Designing a minibinder against a Shewanella cupin

The target was a cupin type-2 domain-containing protein from Shewanella.

Target sequence: MTTTKIIKVDDVCWESWQHSEQYTSQQKHIGDAAGCEKIGVTMERLAPGKFSTVAHYHTKEEEHLYALEGRATLLIDGESHPFEKGDYICFKADTAIAHTLRNDSDKEFVFLVIGNRDKHDVVVYPENNKVLVRAIDEIYAKRPTNYWDADTQES

Starting binder: SEVQELLDLIKDPDVSDEEKIEAAKKALKILKAADEEAERTGDIDADAKVKSERRQLKMALLRQFGLQAMDYTGGGYSIDILEKILNKVIEMTQ

Predicted structure:
């Protein structure tokens, strides 16, 4: 049966996440450790010079960031903003505000990422012109088109 | 754990691609069974462990075989996405 328990975050292991040399972090999946079902809670740490992920936004998931230690640069639609210990921001679902974190400091940056889990979410990556459609687990080029393009073989 | 031992094998630069692929196949089989059991029982600790090991298997395969993570970010860490990645790895090494 499901139980509620206090999680000692120090006892949760760091897992390495590496997309590339530049897109590398360590993560503690503390929400999973507590059996969270609807909301994901992850503690992340970034070494100097690293990005958290590719700049993105969500259509259904609301993403919250809370800085726990250190300082970084929060890129919001490509614009640089300081983001440091004690700072909080919410990226509301379906507002098309793309974001990512870059650790421009010489020390480790630690933060919480909190967001609802929604199987119908679409994740948009404006800089890469791609979309992830969670419902079918596919990534597509973000290329608006017409409903009838394939059916109209016209000049 | 047995999955952790298989993950260590996959990450070991002295292990052949063929041995890494066999380790990945075995790990995926174990994780699929463990995922089904955790869902059936509602065991929170088992569920968290399976999720962690699925994430680690994905990252190990992407890194060890030079797959771009962006191409495989879709599907998260499901068994289905892990199967897709493993099939691609097998295709690349034949």
């Amino acid at each position: 049966m499901t139980t509620t328990k206090i999680i000692k975050v120090d006892d949760v292991c760091w897992e390495s996440w590496q997309h590339s040399e530049q897109y590398t972090s360590q993560q503690k999946h503390i929400g999973d450790a507590a059996g969270c079902e609807k909301i994901g809670v992850t503690m992340e740490r970034l070494a100097p010079g690293k990005f958290s992920t590719v700049a993105h936004y969500h259509t259904k998931e609301e993403e919250h960031l809370y800085a726990l230690e250190g300082r970084a640069t929060l890129l919001i639609d490509g614009e640089s903003h300081p983001f440091e210990k004690g700072d909080y921001i919410c990226f509301k679902a379906d507002t098309a505000i793309a974001h990512t974190l870059r650790n421009d400091s010489d020390k480790e940056f630690v933060f919480l990422v909190i967001g609802n889990r929604d199987k119908h979410d679409v994740v948009v990556y404006p800089e890469n012109n791609k979309v992830l459609v969670r419902a079918i687990d596919e990534i597509y080029a973000k290329r608006p088109t017409n409903y009838w393009d394939a059916d109209t073989q016209e000049s | 754990s047995e999955v952790q031992e298989l993950l260590d094998l996959i990450k070991d630069p002295d292990v052949s691609d063929e041995e890494k692929i066999e380790a990945a196949k075995k790990a995926l089989k174990i994780l699929k069974a463990a995922d089904e059991e955790a869902e059936r029982t509602g065991d929170i600790d088992a569920d968290a462990k399976v999720k962690s090991e699925r994430r680690q298997l994905k990252m190990a395969l992407l890194r060890q075989f030079g797959l771009q993570a962006m191409d495989y970010t879709g599907g998260g860490y499901s068994i289905d996405i892990l199967e897709k990645i493993l099939n691609k790895v097998i295709e690349m090494t034949q």

All structures and binding effects described here were computed, not measured.

Round 1 swapped the binder's Lys51 to Asp, Gly74 to Trp and Tyr77 to Phe. Predicted affinity was far lower, and the starting design remained the reference. Lys51, in helix 3, had formed a salt bridge with target Asp32, which an aspartate would probably repel. Loop residues Gly74 and Tyr77 had only grazed the target, and tryptophan may have been too bulky. The variant had no reliable pose in which to check either idea.

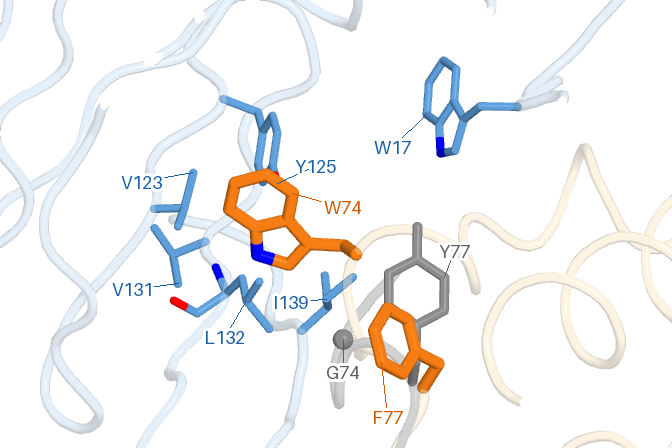
Gly74 to Trp and Tyr77 to Phe on the earlier pose, with old side chains gray, new ones orange and target residues, including Trp17, Leu132 and Ile139, blue. Throughout, dashed lines are the polar contacts of just the one model drawn; only those that persist from model to model count as bonds in the text.

Round 2, Arg55 to Gly with Ala69 to Leu, gave a much poorer predicted binder that could not be placed with confidence. From helix 3, Arg55 had made salt bridges to target Glu15 and Asp32 while hydrogen bonding to and resting against His29. Glycine could supply none of this, a likelier cause than enlarging loop residue Ala69 beside target His19.

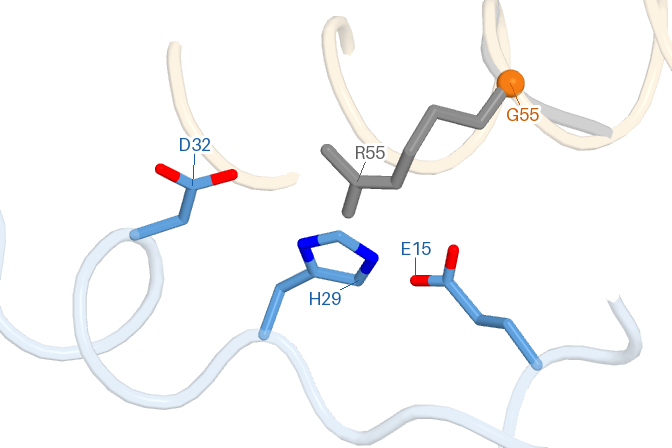
Arg55 to Gly on the earlier pose, with target Glu15, His29 and Asp32.

Round 3 swapped both Ala69 and Met70 to Phe. Predicted affinity was higher, and this design became the reference. Phe69 kept the alanine's contact with target His19, while Phe70 lay against Ile139 instead of the methionine's partners, His19 and Tyr125. Binder Ile44 also shifted from target Thr2 to Thr3. The rings plausibly buried more surface, though neither swap could be credited alone.

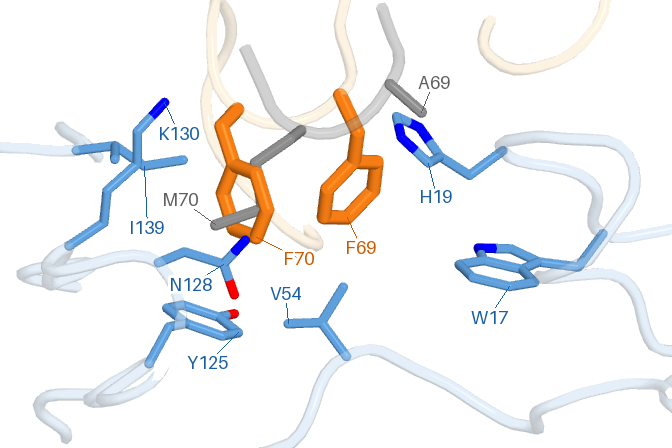
Ala69 to Phe and Met70 to Phe, with target Trp17, His19, Tyr125 and Ile139.

Round 4 combined Ala48 to Tyr, Lys51 to Asn and Phe70 to Glu. Predicted affinity fell sharply, and no dependable pose emerged. Ala48, in helix 3, had sat against target Asp32, perhaps with no room for a ring, and glutamate was an unlikely partner for nonpolar target Ile139. Any relief from removing Lys51's charge near target Arg117 was evidently outweighed.

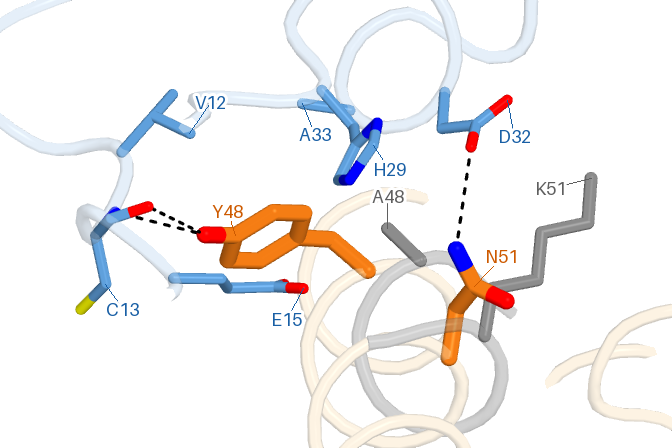
Ala48 to Tyr and Lys51 to Asn, with target Glu15, His29 and Asp32.

In round 5, Arg55 to Glu, Arg63 to His and Lys84 to Asn made a far poorer predicted binder with an uncertain pose. In the reference, Arg63 of helix 3 only brushed target Gln18, and Lys84 of helix 4 had no lasting contact. The main suspect was therefore the charge reversal at 55, which would set an acid against target Glu15 and Asp32.

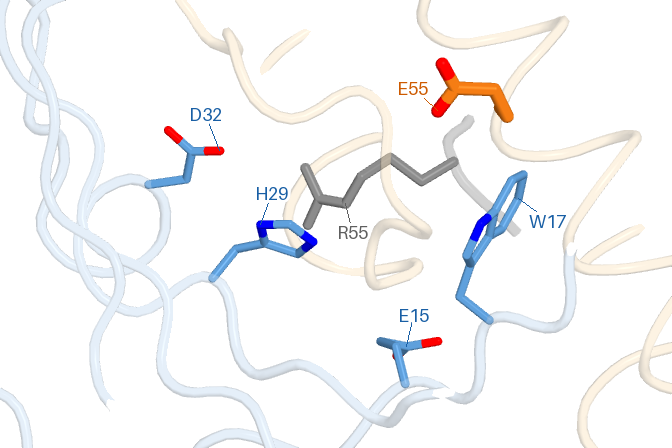
Arg55 to Glu, with target Glu15, His29 and Asp32.

Round 6 tried Gln56 to Ser and Phe70 to Tyr. Predicted affinity was much lower, leaving no trustworthy pose. Gln56, in helix 3, had no stable partner on the target, and tyrosine added only a hydroxyl to the ring touching target Ile139. Burying that polar group may have been costly, but the contacts did not explain so large a loss.

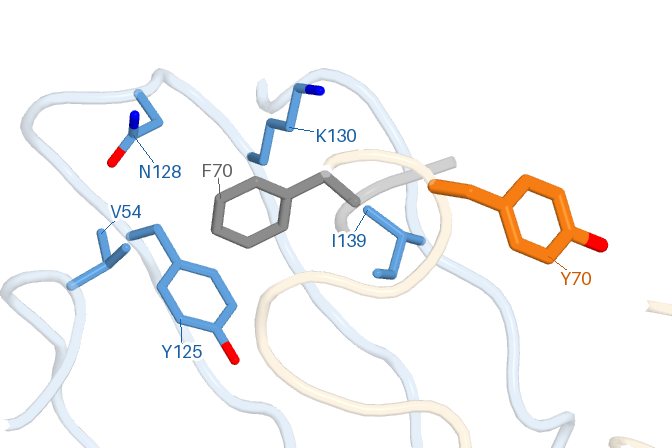
Phe70 to Tyr on the earlier pose, with target Val54, Tyr125 and Ile139.

Round 7 brought Ala48 to Gly, Phe70 to Leu and Lys84 to Asp. The result was a far poorer predicted binder whose position was unresolved. Glycine removed the methyl group facing target Asp32 and may have loosened helix 3. Leucine kept position 70 nonpolar but lacked the flat ring that had met target Ile139. Lys84 had no regular contact to lose.

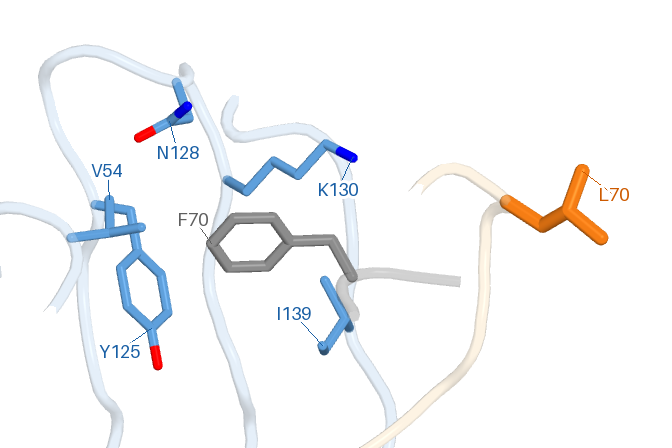
Phe70 to Leu on the earlier pose, with target Val54, Tyr125 and Ile139.

With Met59 to Gly and Arg63 to Leu in round 8, predicted affinity was lower. Met59, in helix 3, had leaned on target Trp17 and Gln18, whereas glycine scarcely reached Trp17. Leu63 made fuller contact with Gln18 than arginine had, and binder Asp71 gained a salt bridge to target Lys130. These gains apparently did not make up for uncovering the tryptophan or weakening the helix.

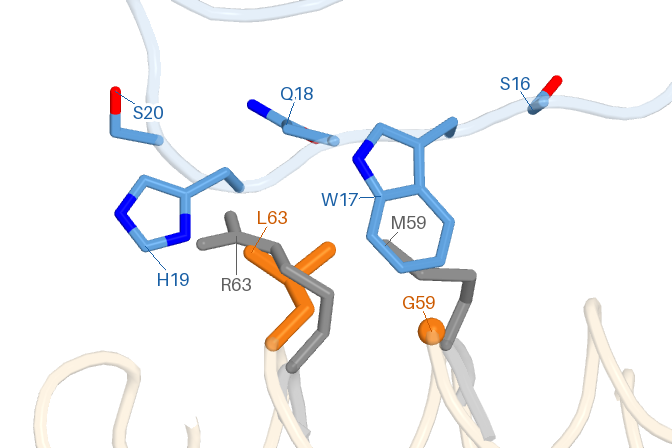
Met59 to Gly and Arg63 to Leu, with target Trp17, Gln18 and His19.

Round 9 paired Met59 to Arg with Gly75 to Pro. Predicted affinity dropped steeply, and the complex could not be modelled reliably. Arginine put a charge where methionine had offered target Trp17 a flexible, nonpolar surface. Gly75 had only skimmed target Leu132, but proline restricts the backbone and might have reshaped the loop.

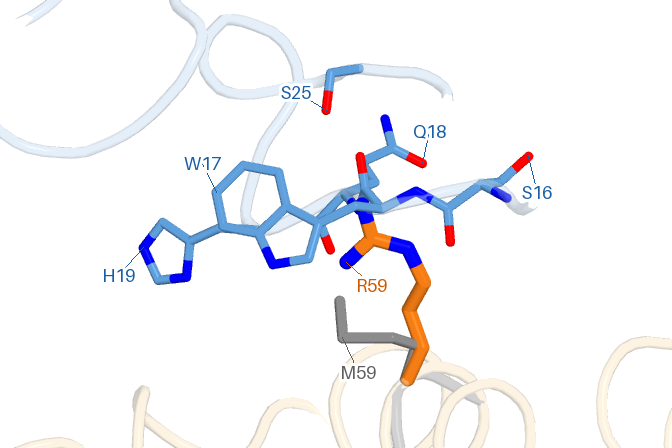
Met59 to Arg on the earlier pose, with target Trp17, Gln18 and His19.

Round 10, Asp45 to Met with Arg55 to Phe, yielded a much poorer predicted binder with no settled pose. Both swaps removed charged partners from helix 3: Asp45 had paired with target Lys5, and Arg55 with Glu15 and Asp32. A phenyl ring might still lie against target His29, but it could replace neither salt bridges nor a hydrogen bond.

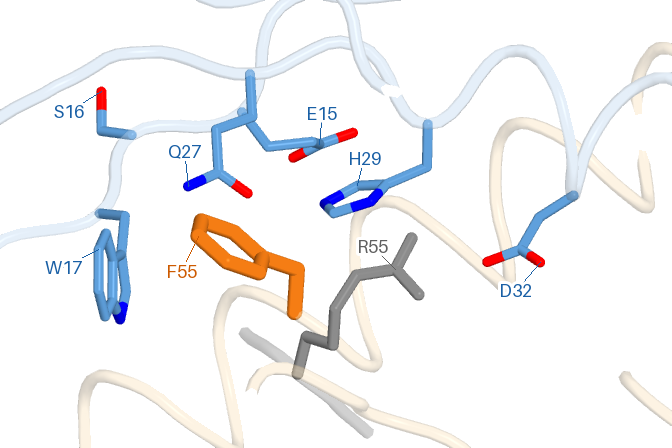
Arg55 to Phe, with target Glu15, His29 and Asp32.

Round 11 swapped Arg55 to Leu and Arg63 to Trp. Predicted affinity was far lower and the pose unreliable, so the round 3 design stayed the reference. Leucine suits a helix but had no charge to offer target Glu15 and Asp32. Tryptophan added bulk where Arg63 had hardly met target Gln18, with an effect that could not be separated.

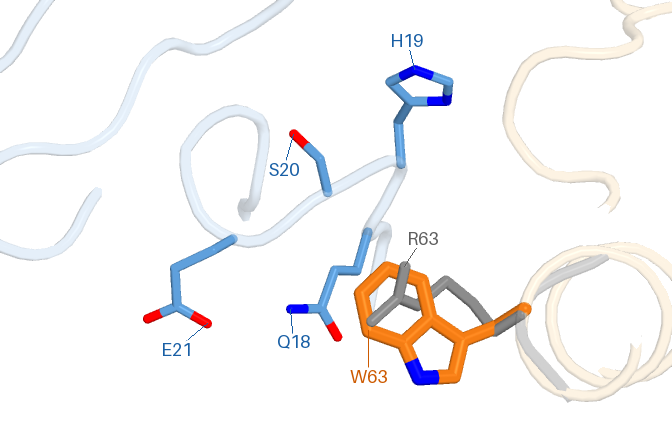
Arg63 to Trp on the earlier pose, with target Gln18, His19 and Glu21.

Round 12 made the loop swaps Gln68 to Asp, Thr73 to Ile and Gly74 to Ala. This was a better predicted binder and became the reference. All three positions had been in only glancing contact. Now Asp68 hydrogen bonded to target His19, Ile73 packed against Leu132, and Ala74 met Asp137 and Glu138, although binder Ile81 lost its contact with Asp137. Together, a hydrogen bond acceptor and modest nonpolar additions seemed to seat the loop more closely.

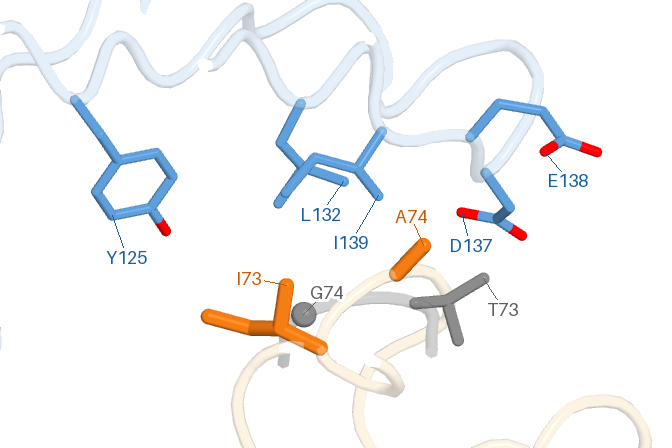
Thr73 to Ile and Gly74 to Ala, with target Leu132, Asp137 and Glu138.

In round 13, Ile44 to Ser and Arg55 to Asn left predicted affinity much lower, without a credible pose. Ile44, in helix 3, had covered target Gly35, which serine would do poorly. Asparagine can hydrogen bond, but it is short and neutral, so polarity alone seemed insufficient opposite target Glu15 and Asp32.

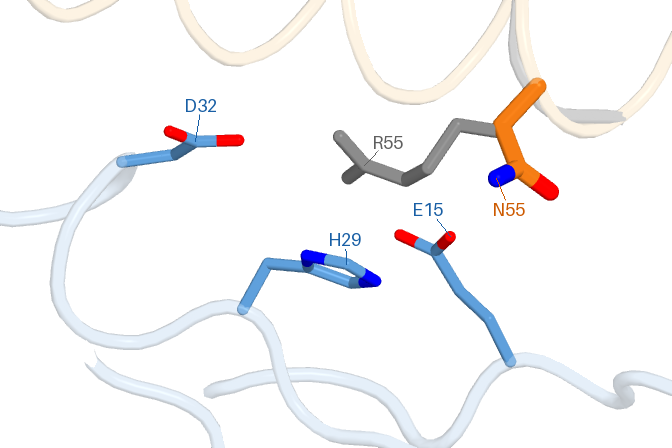
Arg55 to Asn on the earlier pose, with target Glu15, His29 and Asp32.

Round 14 swapped Ala48 to Leu and returned Asp68 to Gln. The variant was a far poorer predicted binder and could not be positioned reliably. The reversion gave up the aspartate that bonded to target His19. Because earlier references had bound with Gln68 in the models, crowding of target Asp32 by Leu48 seemed the likelier cause.

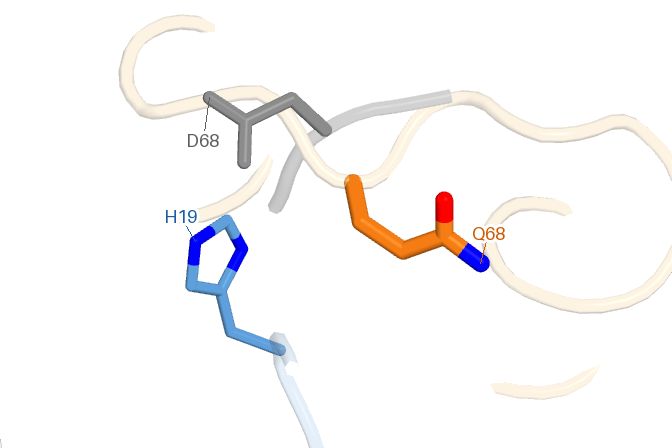
Asp68 to Gln on the earlier pose, with target His19.

Round 15 combined Asp45 to Phe, Ala48 to Lys and Phe70 to Leu. Predicted affinity was much lower, with the pose in doubt. The swaps removed the acid paired with target Lys5 and the ring that by now rested on target Trp17, His19 and Val54. Lys48 might have paired with target Asp32, but it was either too large or unable to offset those losses.

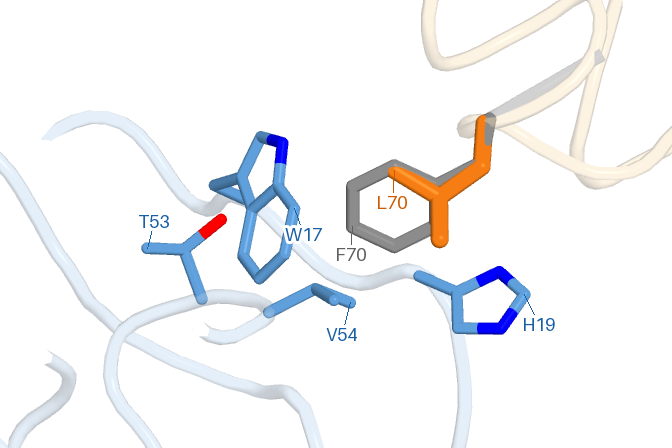
Phe70 to Leu on the earlier pose, with target Trp17, His19 and Val54.

Round 16, Ile44 to Thr with Met59 to Phe, produced a far poorer predicted binder with no convincing pose. Threonine offered less nonpolar surface to target Gly35. A rigid ring may also have fitted target Trp17 and Gln18 less well than the pliable methionine had.

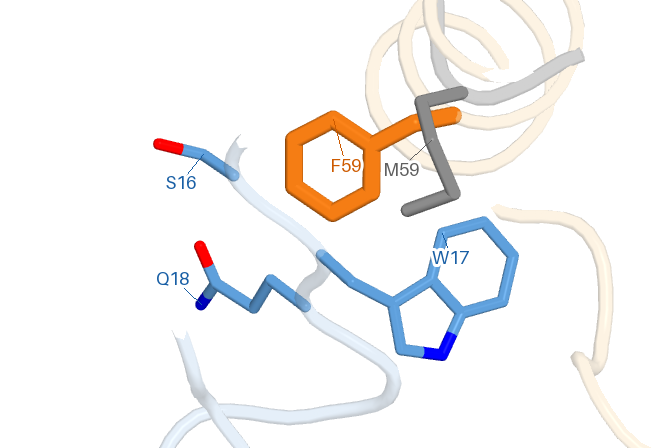
Met59 to Phe, with target Ser16, Trp17 and Gln18.

Round 17 swapped Arg63 to His and Ile81 to Ala. Predicted affinity was higher, and the variant became the reference. Arg63 had hydrogen bonded to target Gln18 in the previous reference, whereas histidine just grazed it, and position 81 in helix 4 had no persistent contact before or after. The contacts did not account for the gain, but the result supported blaming Arg55 to Glu rather than His63 in round 5.

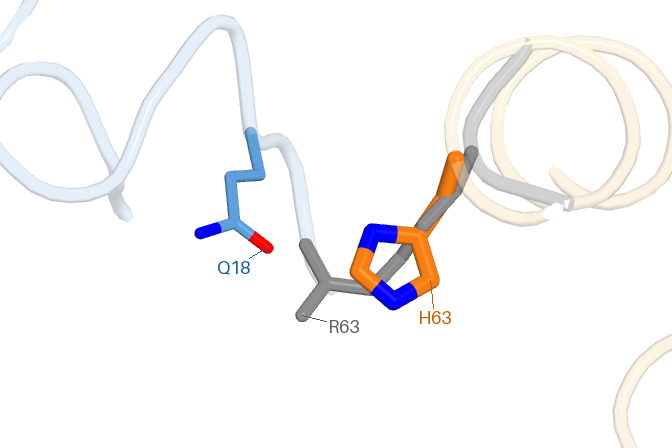
Arg63 to His, with target Gln18.

The round 17 design was the best overall, a far better predicted binder than the start, with a confidently modelled interface. It carried Asp68, Phe69, Phe70, Ile73 and Ala74 in the loop, along with His63 and Ala81.

Final binder: SEVQELLDLIKDPDVSDEEKIEAAKKALKILKAADEEAERTGDIDADAKVKSERRQLKMALLHQFGLDFFDYIAGGYSIDALEKILNKVIEMTQ

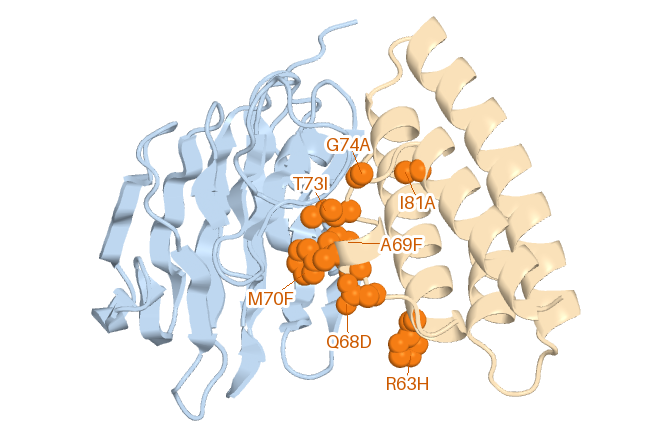
The whole final complex, with the target pale blue, the binder pale orange and side chains that differ from the start as orange spheres.

The predictions favored an interface carried by helix 3 and the loop after it. On the helix, they favored a long, positive arginine at 55 for target Glu15, His29 and Asp32, an acid at 45 for target Lys5, and serine at 52 to hydrogen bond with target Glu15. Nonpolar contact came from isoleucine at 44 against target Gly35, a small alanine at 48 against target Asp32, and flexible methionine at 59 against target Trp17.

In the loop, the predictions favored aspartate at 68 for target His19 and phenylalanines at 69 and 70 over target Trp17 and His19, the latter also reaching Val54. Isoleucine at 73 suited target Leu132, and alanine at 74 fitted beside target Asp137 and Glu138.

They disfavored replacing Arg55, Asp45, Met59 or Phe70, making position 44 polar, and either enlarging or removing the side chain at 48. Every swap was tested alongside others, so these preferences remain inferences, best supported where different variants agreed, as at Arg55.